# Editing a minibinder against a DinB family protein

The target was a DinB family protein from Spirosomataceae.

Target sequence: MRKTAINPMPEFFDRYINLVDDVPLAEALAQSTELLEPVLPQLEALGDTVYAPGKWTVRDILQHCIDTERILAYRALRFARNDQTVLPGFDEELFARNTTAADRSLPDLLDEFSLVRATTVRLFKGFTDEMLRRNGTCFGRQISVLALGFVIAGHPIHHLNVLRERYFPLISLKSVS

Starting binder: SPPPPTEEEKAELEAQFERMIEKFKRYHRDGDLSEFTPGMSDEEFASFLSSLKSDFYRALNGGSDLAEVQSFVSFPF

In silico complex, binder last:
Amino acid sequence: MRKTAINPMPEFFDRYINLVDDVPLAEALAQSTELLEPVLPQLEALGDTVYAPGKWTVRDILQHCIDTERILAYRALRFARNDQTVLPGFDEELFARNTTAADRSLPDLLDEFSLVRATTVRLFKGFTDEMLRRNGTCFGRQISVLALGFVIAGHPIHHLNVLRERYFPLISLKSVS
Amino acid sequence: SPPPPTEEEKAELEAQFERMIEKFKRYHRDGDLSEFTPGMSDEEFASFLSSLKSDFYRALNGGSDLAEVQSFVSFPF
């Protein structure tokens, strides 16, 4: 199923969905998995550089993408099982303050991101079209399993856009003397 | 199903919701919202807040259970 089959389109979460190409969900998940590997040299060049005090490092951002996908996949699983439990969100800043991301290499983080995405792909492969149309509640919004899949695909695209827009320019500030 | 919030719970949920709204306003004003979600124009942001407030108060006052109302003041993810 494609993102055009999402009904209702969940306000707020649609901002992530809109970053994803209009392709079948399985293709969208595969494409967004491949976003970060090509920019590994730029991520290594940044190191712990941030664009302003108190902002997340590259490693914080990667860990956040990993954590968010696990949370969203858990919600997708529960909603696909017709579980009507209203599920809480998580405090992203609290999570970022309580990781070991600063002690991890970028290749190690990218490996975990790929492993988590592989489990997400397998999870969604097991969902029927009926299951994909099932809804739950997140942030006061009705959200389908299908919509969650596209949010999972779009979320790391957003963070790559932030990296390109706010972080990668910092690499070019190094001067040749 | 869980019961609707008590009057004390409604007051606390409303306070939490208003603090969250003020946090969103601060993030939007300072250009920080785009760190967490794709950015919004001023018009899009006003529409988002208006819709969110309308839906929250409908749930708060319309007999929704506590967990349903709490979903508005829980973090988006």

All structures and outcomes described here, whether gains, losses or ties, were computed rather than measured.

## S47L/E68R/P76E

In the binder, Ser47 grazed target Glu11, and Glu68 grazed target Val86 and Thr137. Pro76 rested against target Phe12 and Phe139, its backbone hydrogen-bonded to target Arg75. The predicted verdict on this mutant was an impaired binder, and the starting design remained the running best.

Leu47 found no lasting partner, while Arg68 hydrogen-bonded to the backbone of target Gly140. Glu76 paired with target Arg75 and met Phe90 but left the other two rings, perhaps a poor exchange.

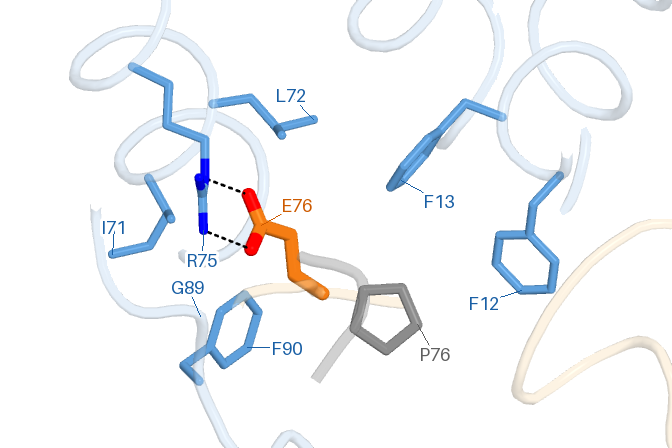
P76E near target Phe12, Arg75 and Phe90, with the old side chain gray, the new one orange and target residues blue. Here and below, any dashes link polar atoms that lie close in one sampled model; the text follows the consensus of the predictions, so the two can differ.

## F36L/E68R

Binder Phe36 lay against target Trp56 and made a backbone hydrogen bond to target Tyr16; binder Glu68 was only loosely engaged. Together the edits appeared to raise predicted affinity, and the mutant became the running best.

Leu36 only brushed target Tyr16, whereas Arg68 lay against target Gly140 and bonded to its backbone. The gain could not be assigned to either edit alone.

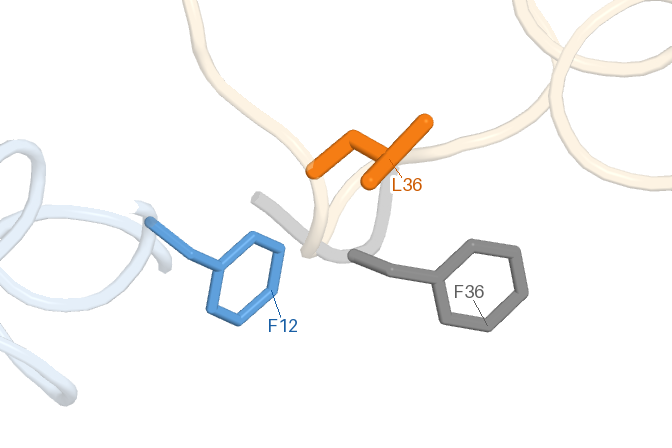
F36L near target Phe12, with the old binder laid onto the new pose.

## E35A/F72M

In this model, binder Glu35 skimmed target His158 and His159, and binder Phe72 covered target Gly140. Given these edits, the binder was expected to bind worse, so neither was kept.

Ala35 stayed marginal, Met72 scarcely reached target Phe139 and Gly140, and binder Phe48 lost its hold on target Glu11 and Phe139. A flexible methionine may have covered the glycine less well than a flat ring.

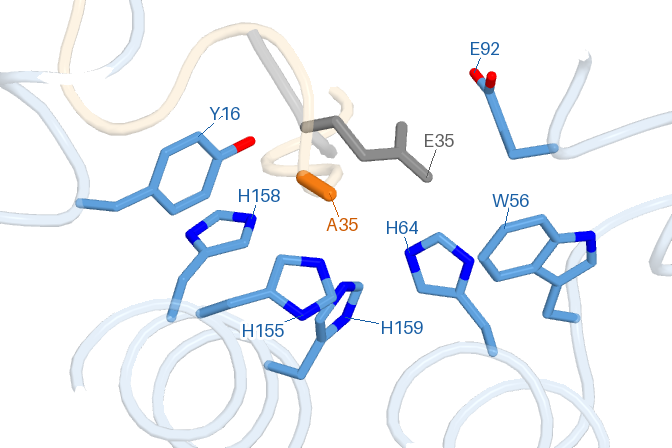
E35A among target residues including Tyr16, His158 and His159.

## F72Y

This edit added a hydroxyl to the binder ring that covered target Gly140. The computed verdict was a weaker binder, and Phe72 stayed.

Tyr72 still covered the glycine, but binder Arg68 lost its hydrogen bond there. The hydroxyl may have been awkward to accommodate, although the contacts did not settle the cause.

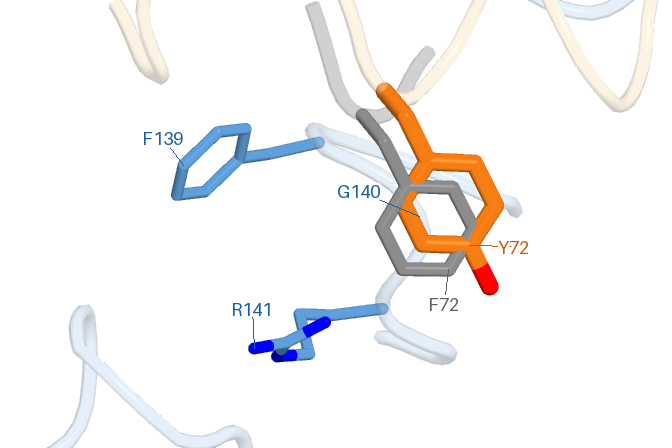
F72Y beside target Phe139, Gly140 and Arg141.

## G31Y/G39D

Both binder glycines sat in loops: the Gly31 backbone bonded to target Arg166, and Gly39 lightly touched target Arg15. The pair appeared to leave predicted affinity far lower and was discarded.

Tyr31 lost the hydrogen bond, Asp39 made no lasting contact, and binder Glu44 lost its salt bridge to target Arg15. Glycine permits backbone angles that other residues resist, so either edit may have strained its loop.

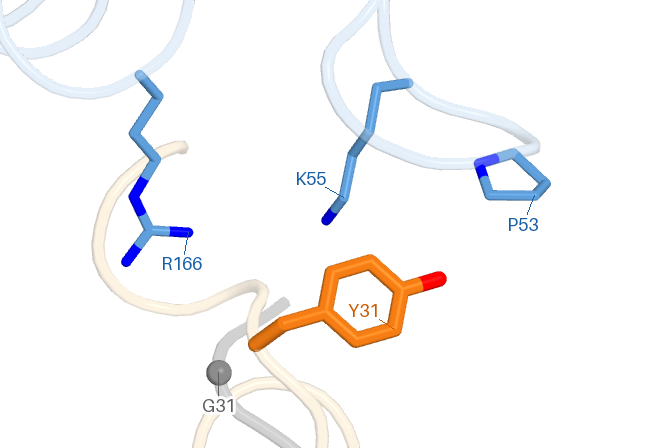
G31Y near target Pro53, Lys55 and Arg166.

## S34Y

Ser34, in the binder's second helix, made a backbone hydrogen bond to target His158. With tyrosine there, the binder was predicted to bind better, and this mutant became the running best.

Tyr34 kept that bond, spread across target His158, Val162, Glu165 and Arg166, and hydrogen-bonded to Glu165. The ring probably buried a stretch of target helix that serine was too small to cover.

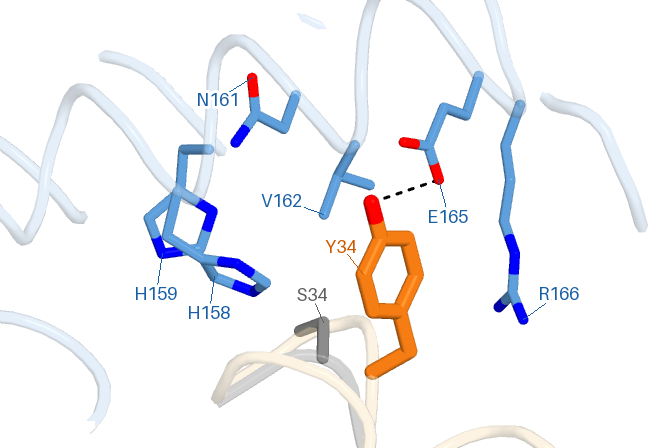
S34Y against target His158, Val162, Glu165 and Arg166.

## D32Y/L36R/F75R

Binder Asp32 formed a salt bridge with target Lys55. Binder Leu36 and Phe75 both touched target Glu92, and the Leu36 backbone bonded to target Tyr16. The predicted verdict was an equivalent binder, leaving the running best unchanged.

Tyr32 gave up the salt bridge, while Arg36 paired with target Glu92 and Glu93, and Arg75 with target Asp91. Binder Lys23 and Tyr27 lost their bonds to Glu93, so gains and losses may have cancelled.

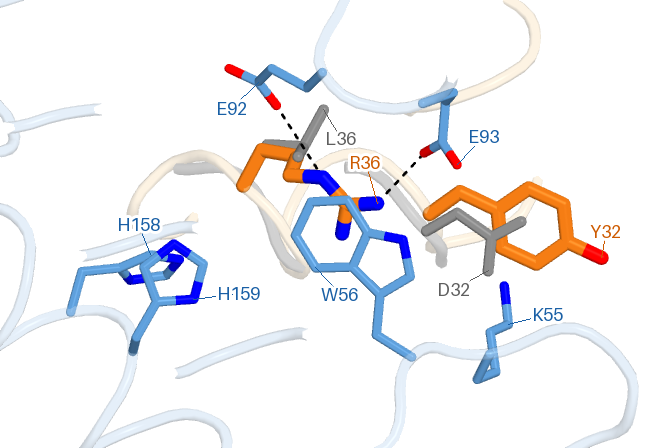
L36R and D32Y near target Lys55, Trp56, Glu92 and Glu93.

## A67R/R68I/S71R

In the binder's fourth helix, Ala67 touched target Val86, Arg68 bonded to target Gly140, and Ser71 bonded to the backbone of target Phe139 and Gly140. Predicted affinity fell sharply with these edits, and none was carried forward.

Arg67 and Ile68 only grazed target Val86, and Arg71 lay against target Val86 and Thr137 without serine's hydrogen bonds. The bulky arginines may have prevented a close approach to the target loop.

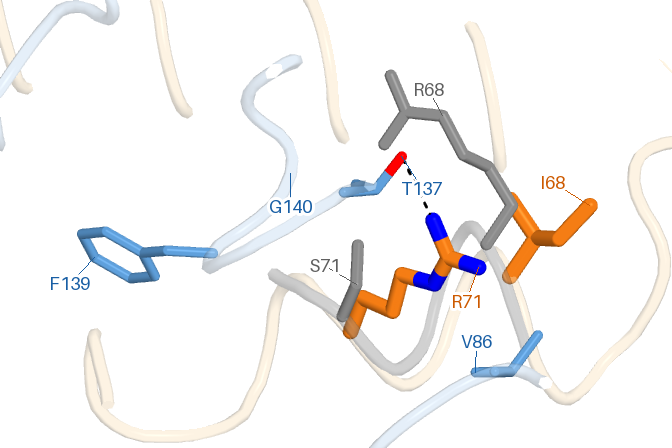
S71R and R68I near target Val86, Thr137, Phe139 and Gly140.

## K23F/F48V/S51T

Binder Lys23 paired with target Glu93, Phe48 nestled against target Phe12 and Phe139, and Ser51 hydrogen-bonded to target Glu11. So edited, the binder was expected to bind far worse, and the mutant was dropped.

Phe23 had no stable partner, Thr51 lost the hydrogen bond, and Val48 touched target Glu11 instead of the rings. Valine was plausibly too short for the aromatic cluster, though all three edits removed interactions.

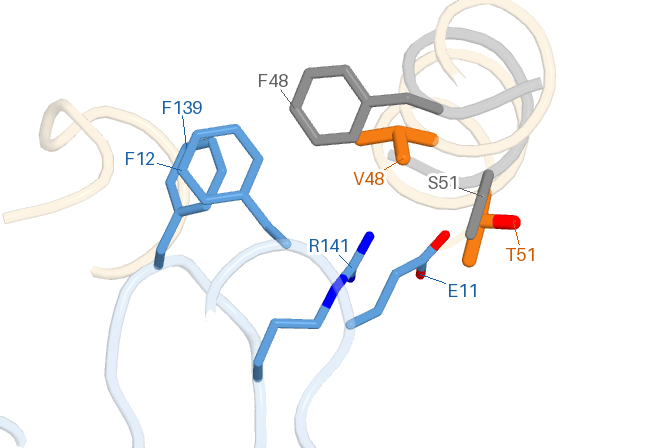
F48V and S51T near target Glu11, Phe12, Phe139 and Arg141.

## F24M/A67E/R68K

Binder Phe24 leaned on target Phe139, Ala67 on target Val86, and Arg68 on target Gly140. The modelled verdict was an impaired binder, so the running best stood.

Met24 and Glu67 retained their partners, but Lys68 lost the glycine and only skimmed target Thr137. Removing a ring at position 24 or placing a charge beside a valine could each have contributed.

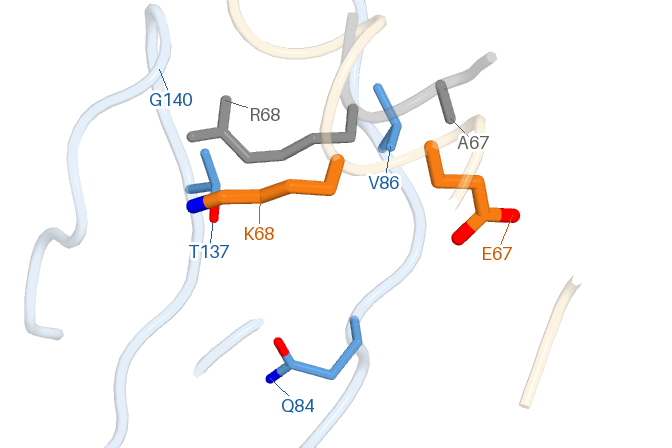
R68K and A67E near target Gln84, Val86, Thr137 and Gly140.

## F24Y/E35L

Binder Phe24 contacted target Phe139, while binder Glu35 now hydrogen-bonded to target Tyr51 and paired with target Lys55. These edits seemed to leave predicted affinity about where it was, and they were not adopted.

Tyr24 preserved the aromatic contact, whereas Leu35 lost both polar bonds. Those bonds may have been worth little, as is common near solvent, or their loss may have been offset.

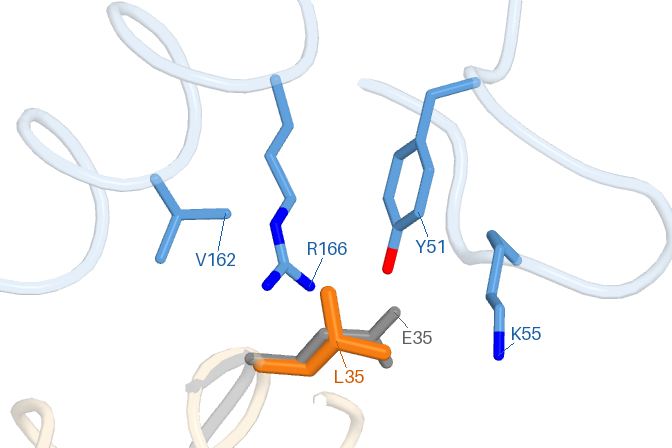
E35L near target Tyr51, Lys55, Val162 and Arg166.

## D55S

Asp55, in the binder's third helix, formed a salt bridge with target Arg141 but also sat near the like charge of target Glu11. With serine instead, the binder was predicted to bind far worse, and Asp55 was retained.

Ser55 hardly reached target Arg141. The salt bridge apparently mattered much more than any relief from repulsion.

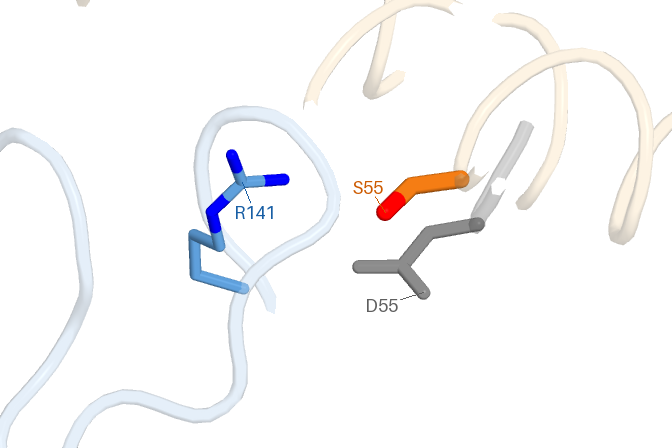
D55S beside target Arg141.

## F72L

This edit replaced the binder ring over target Gly140 with a branched aliphatic group. The predicted verdict was a poorer binder, and the edit was set aside.

Leu72 made only glancing contact, and neighboring binder Ser71 lost its bonds to the backbone of target Phe139 and Gly140. Since tyrosine had also fallen short, the site seemed to prefer a side chain both flat and nonpolar.

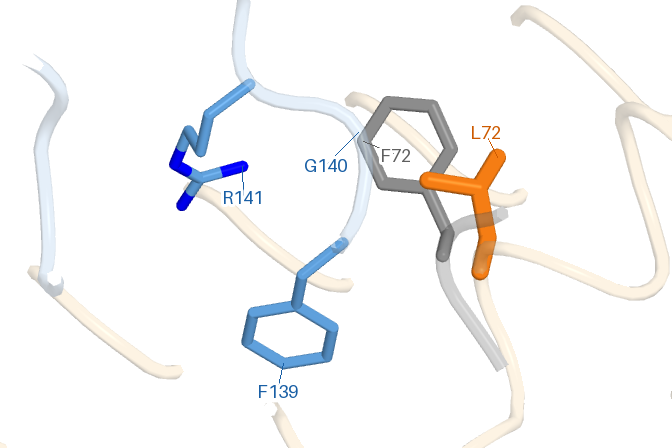
F72L beside target Phe139, Gly140 and Arg141.

## F24M

Here binder Phe24, the neighbor of target Phe139, was changed alone. Predicted affinity came out lower, so phenylalanine stayed.

Met24 still touched target Phe139, but binder Tyr34 lost contact with target His158 and Val162. A ring at position 24 may have helped hold the binder in place, consistent with tyrosine being tolerated in F24Y/E35L.

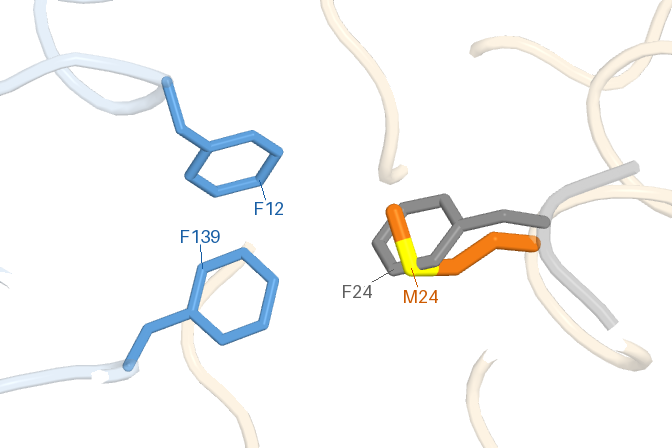
F24M near target Phe12 and Phe139.

## R68E

This edit restored the starting glutamate where binder Arg68 touched and hydrogen-bonded to target Gly140. The mutant was expected to bind much as before and did not displace the running best.

Glu68 merely brushed target Val86. The arginine's bond thus appeared dispensable here, hinting that F36L had mattered more in the earlier pair, although it was never tried alone.

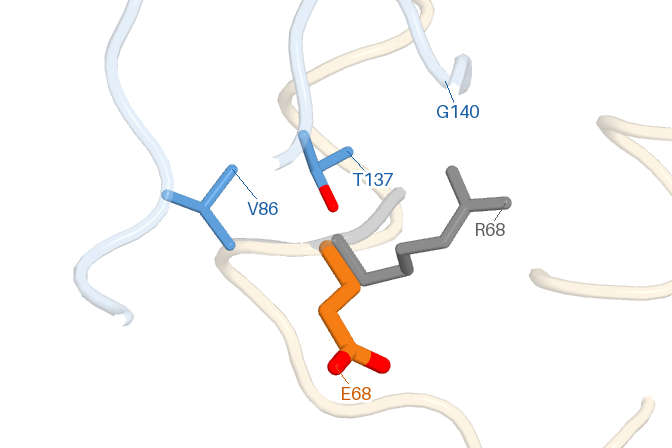
R68E near target Val86, Thr137 and Gly140.

## Y34F/R68A/F77L

Binder Tyr34 covered the helix around target Val162 and bonded to target Glu165, while Arg68 bonded to target Gly140. The binder's terminal Phe77 sat among target Tyr16, Thr68, Phe90 and His155. The predicted verdict was an improved binder, which became the running best.

Phe34 kept the packing without the hydroxyl's bond, and Ala68 scarcely touched the target. Leu77 settled against target Phe13, Tyr16 and Phe90, its backbone bonded to target Arg75. Leucine may have fitted this pocket more comfortably, but no edit was isolated.

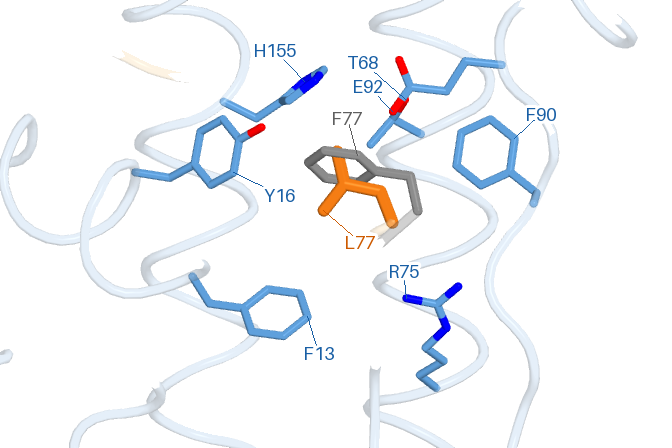
F77L among target residues including Phe13, Tyr16, Arg75 and Phe90.

## L36M/M40D

Binder Leu36 now rested against target Phe12, with its backbone bonded to target Tyr16, and binder Met40 lay along target Arg15. These edits left predicted affinity far lower, and neither was kept.

Met36 traded target Phe12 for Trp56 and Glu92. Asp40 formed a salt bridge with target Arg15, but binder Gly39 lost its backbone bond to that residue. The new charge pair apparently could not repay the disturbed packing and hydrogen bonding.

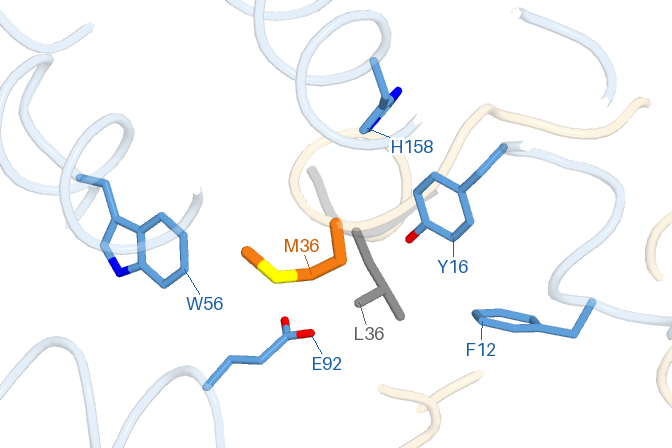
L36M near target Phe12, Tyr16, Trp56 and Glu92.

## The final design and the target's preferences

The best design overall differed from the start by S34F/F36L/E68A/F77L. It was predicted to bind far better, and its interface was modelled with confidence.

Final binder: SPPPPTEEEKAELEAQFERMIEKFKRYHRDGDLFELTPGMSDEEFASFLSSLKSDFYRALNGGSDLAAVQSFVSFPL

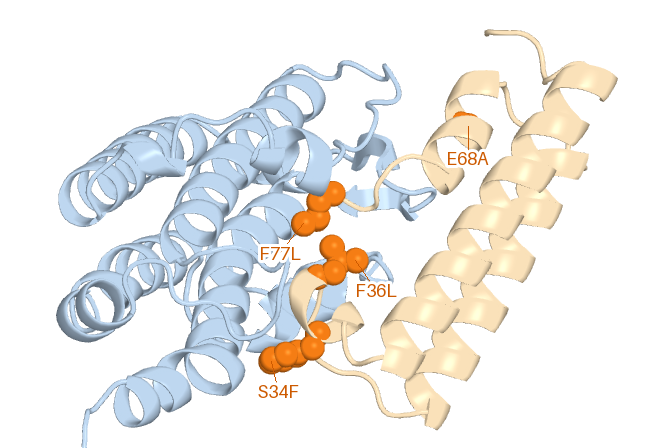
The final complex, with the target pale blue, the binder pale orange and side chains that differ from the start shown as orange spheres.

The predictions favored nonpolar cover for target Phe12, Phe139 and Gly140, supplied by binder Met20, Phe24, Leu36, Phe48, Leu52, Phe72 and Pro76. Position 24 suited an aromatic ring, and position 72 preferred phenylalanine to tyrosine or leucine. Binder position 34 favored a ring over target His158, Val162, Glu165 and Arg166, with no apparent need for a hydroxyl, while Leu77 occupied the target's aromatic pocket at Phe13, Tyr16 and Phe90.

Among polar contacts, the predictions most clearly favored an acidic binder residue at position 55, opposite target Arg141. Binder position 68 appeared permissive, and extra salt bridges to the target's acidic Asp91–Glu93 stretch brought no net gain in the mutants that made them.

On the evidence of combined edits, the predictions argued against replacing binder Gly31 and Gly39, shrinking Phe48, putting arginines at positions 67 and 71, or exchanging the packing of Met40 and Pro76 for charge.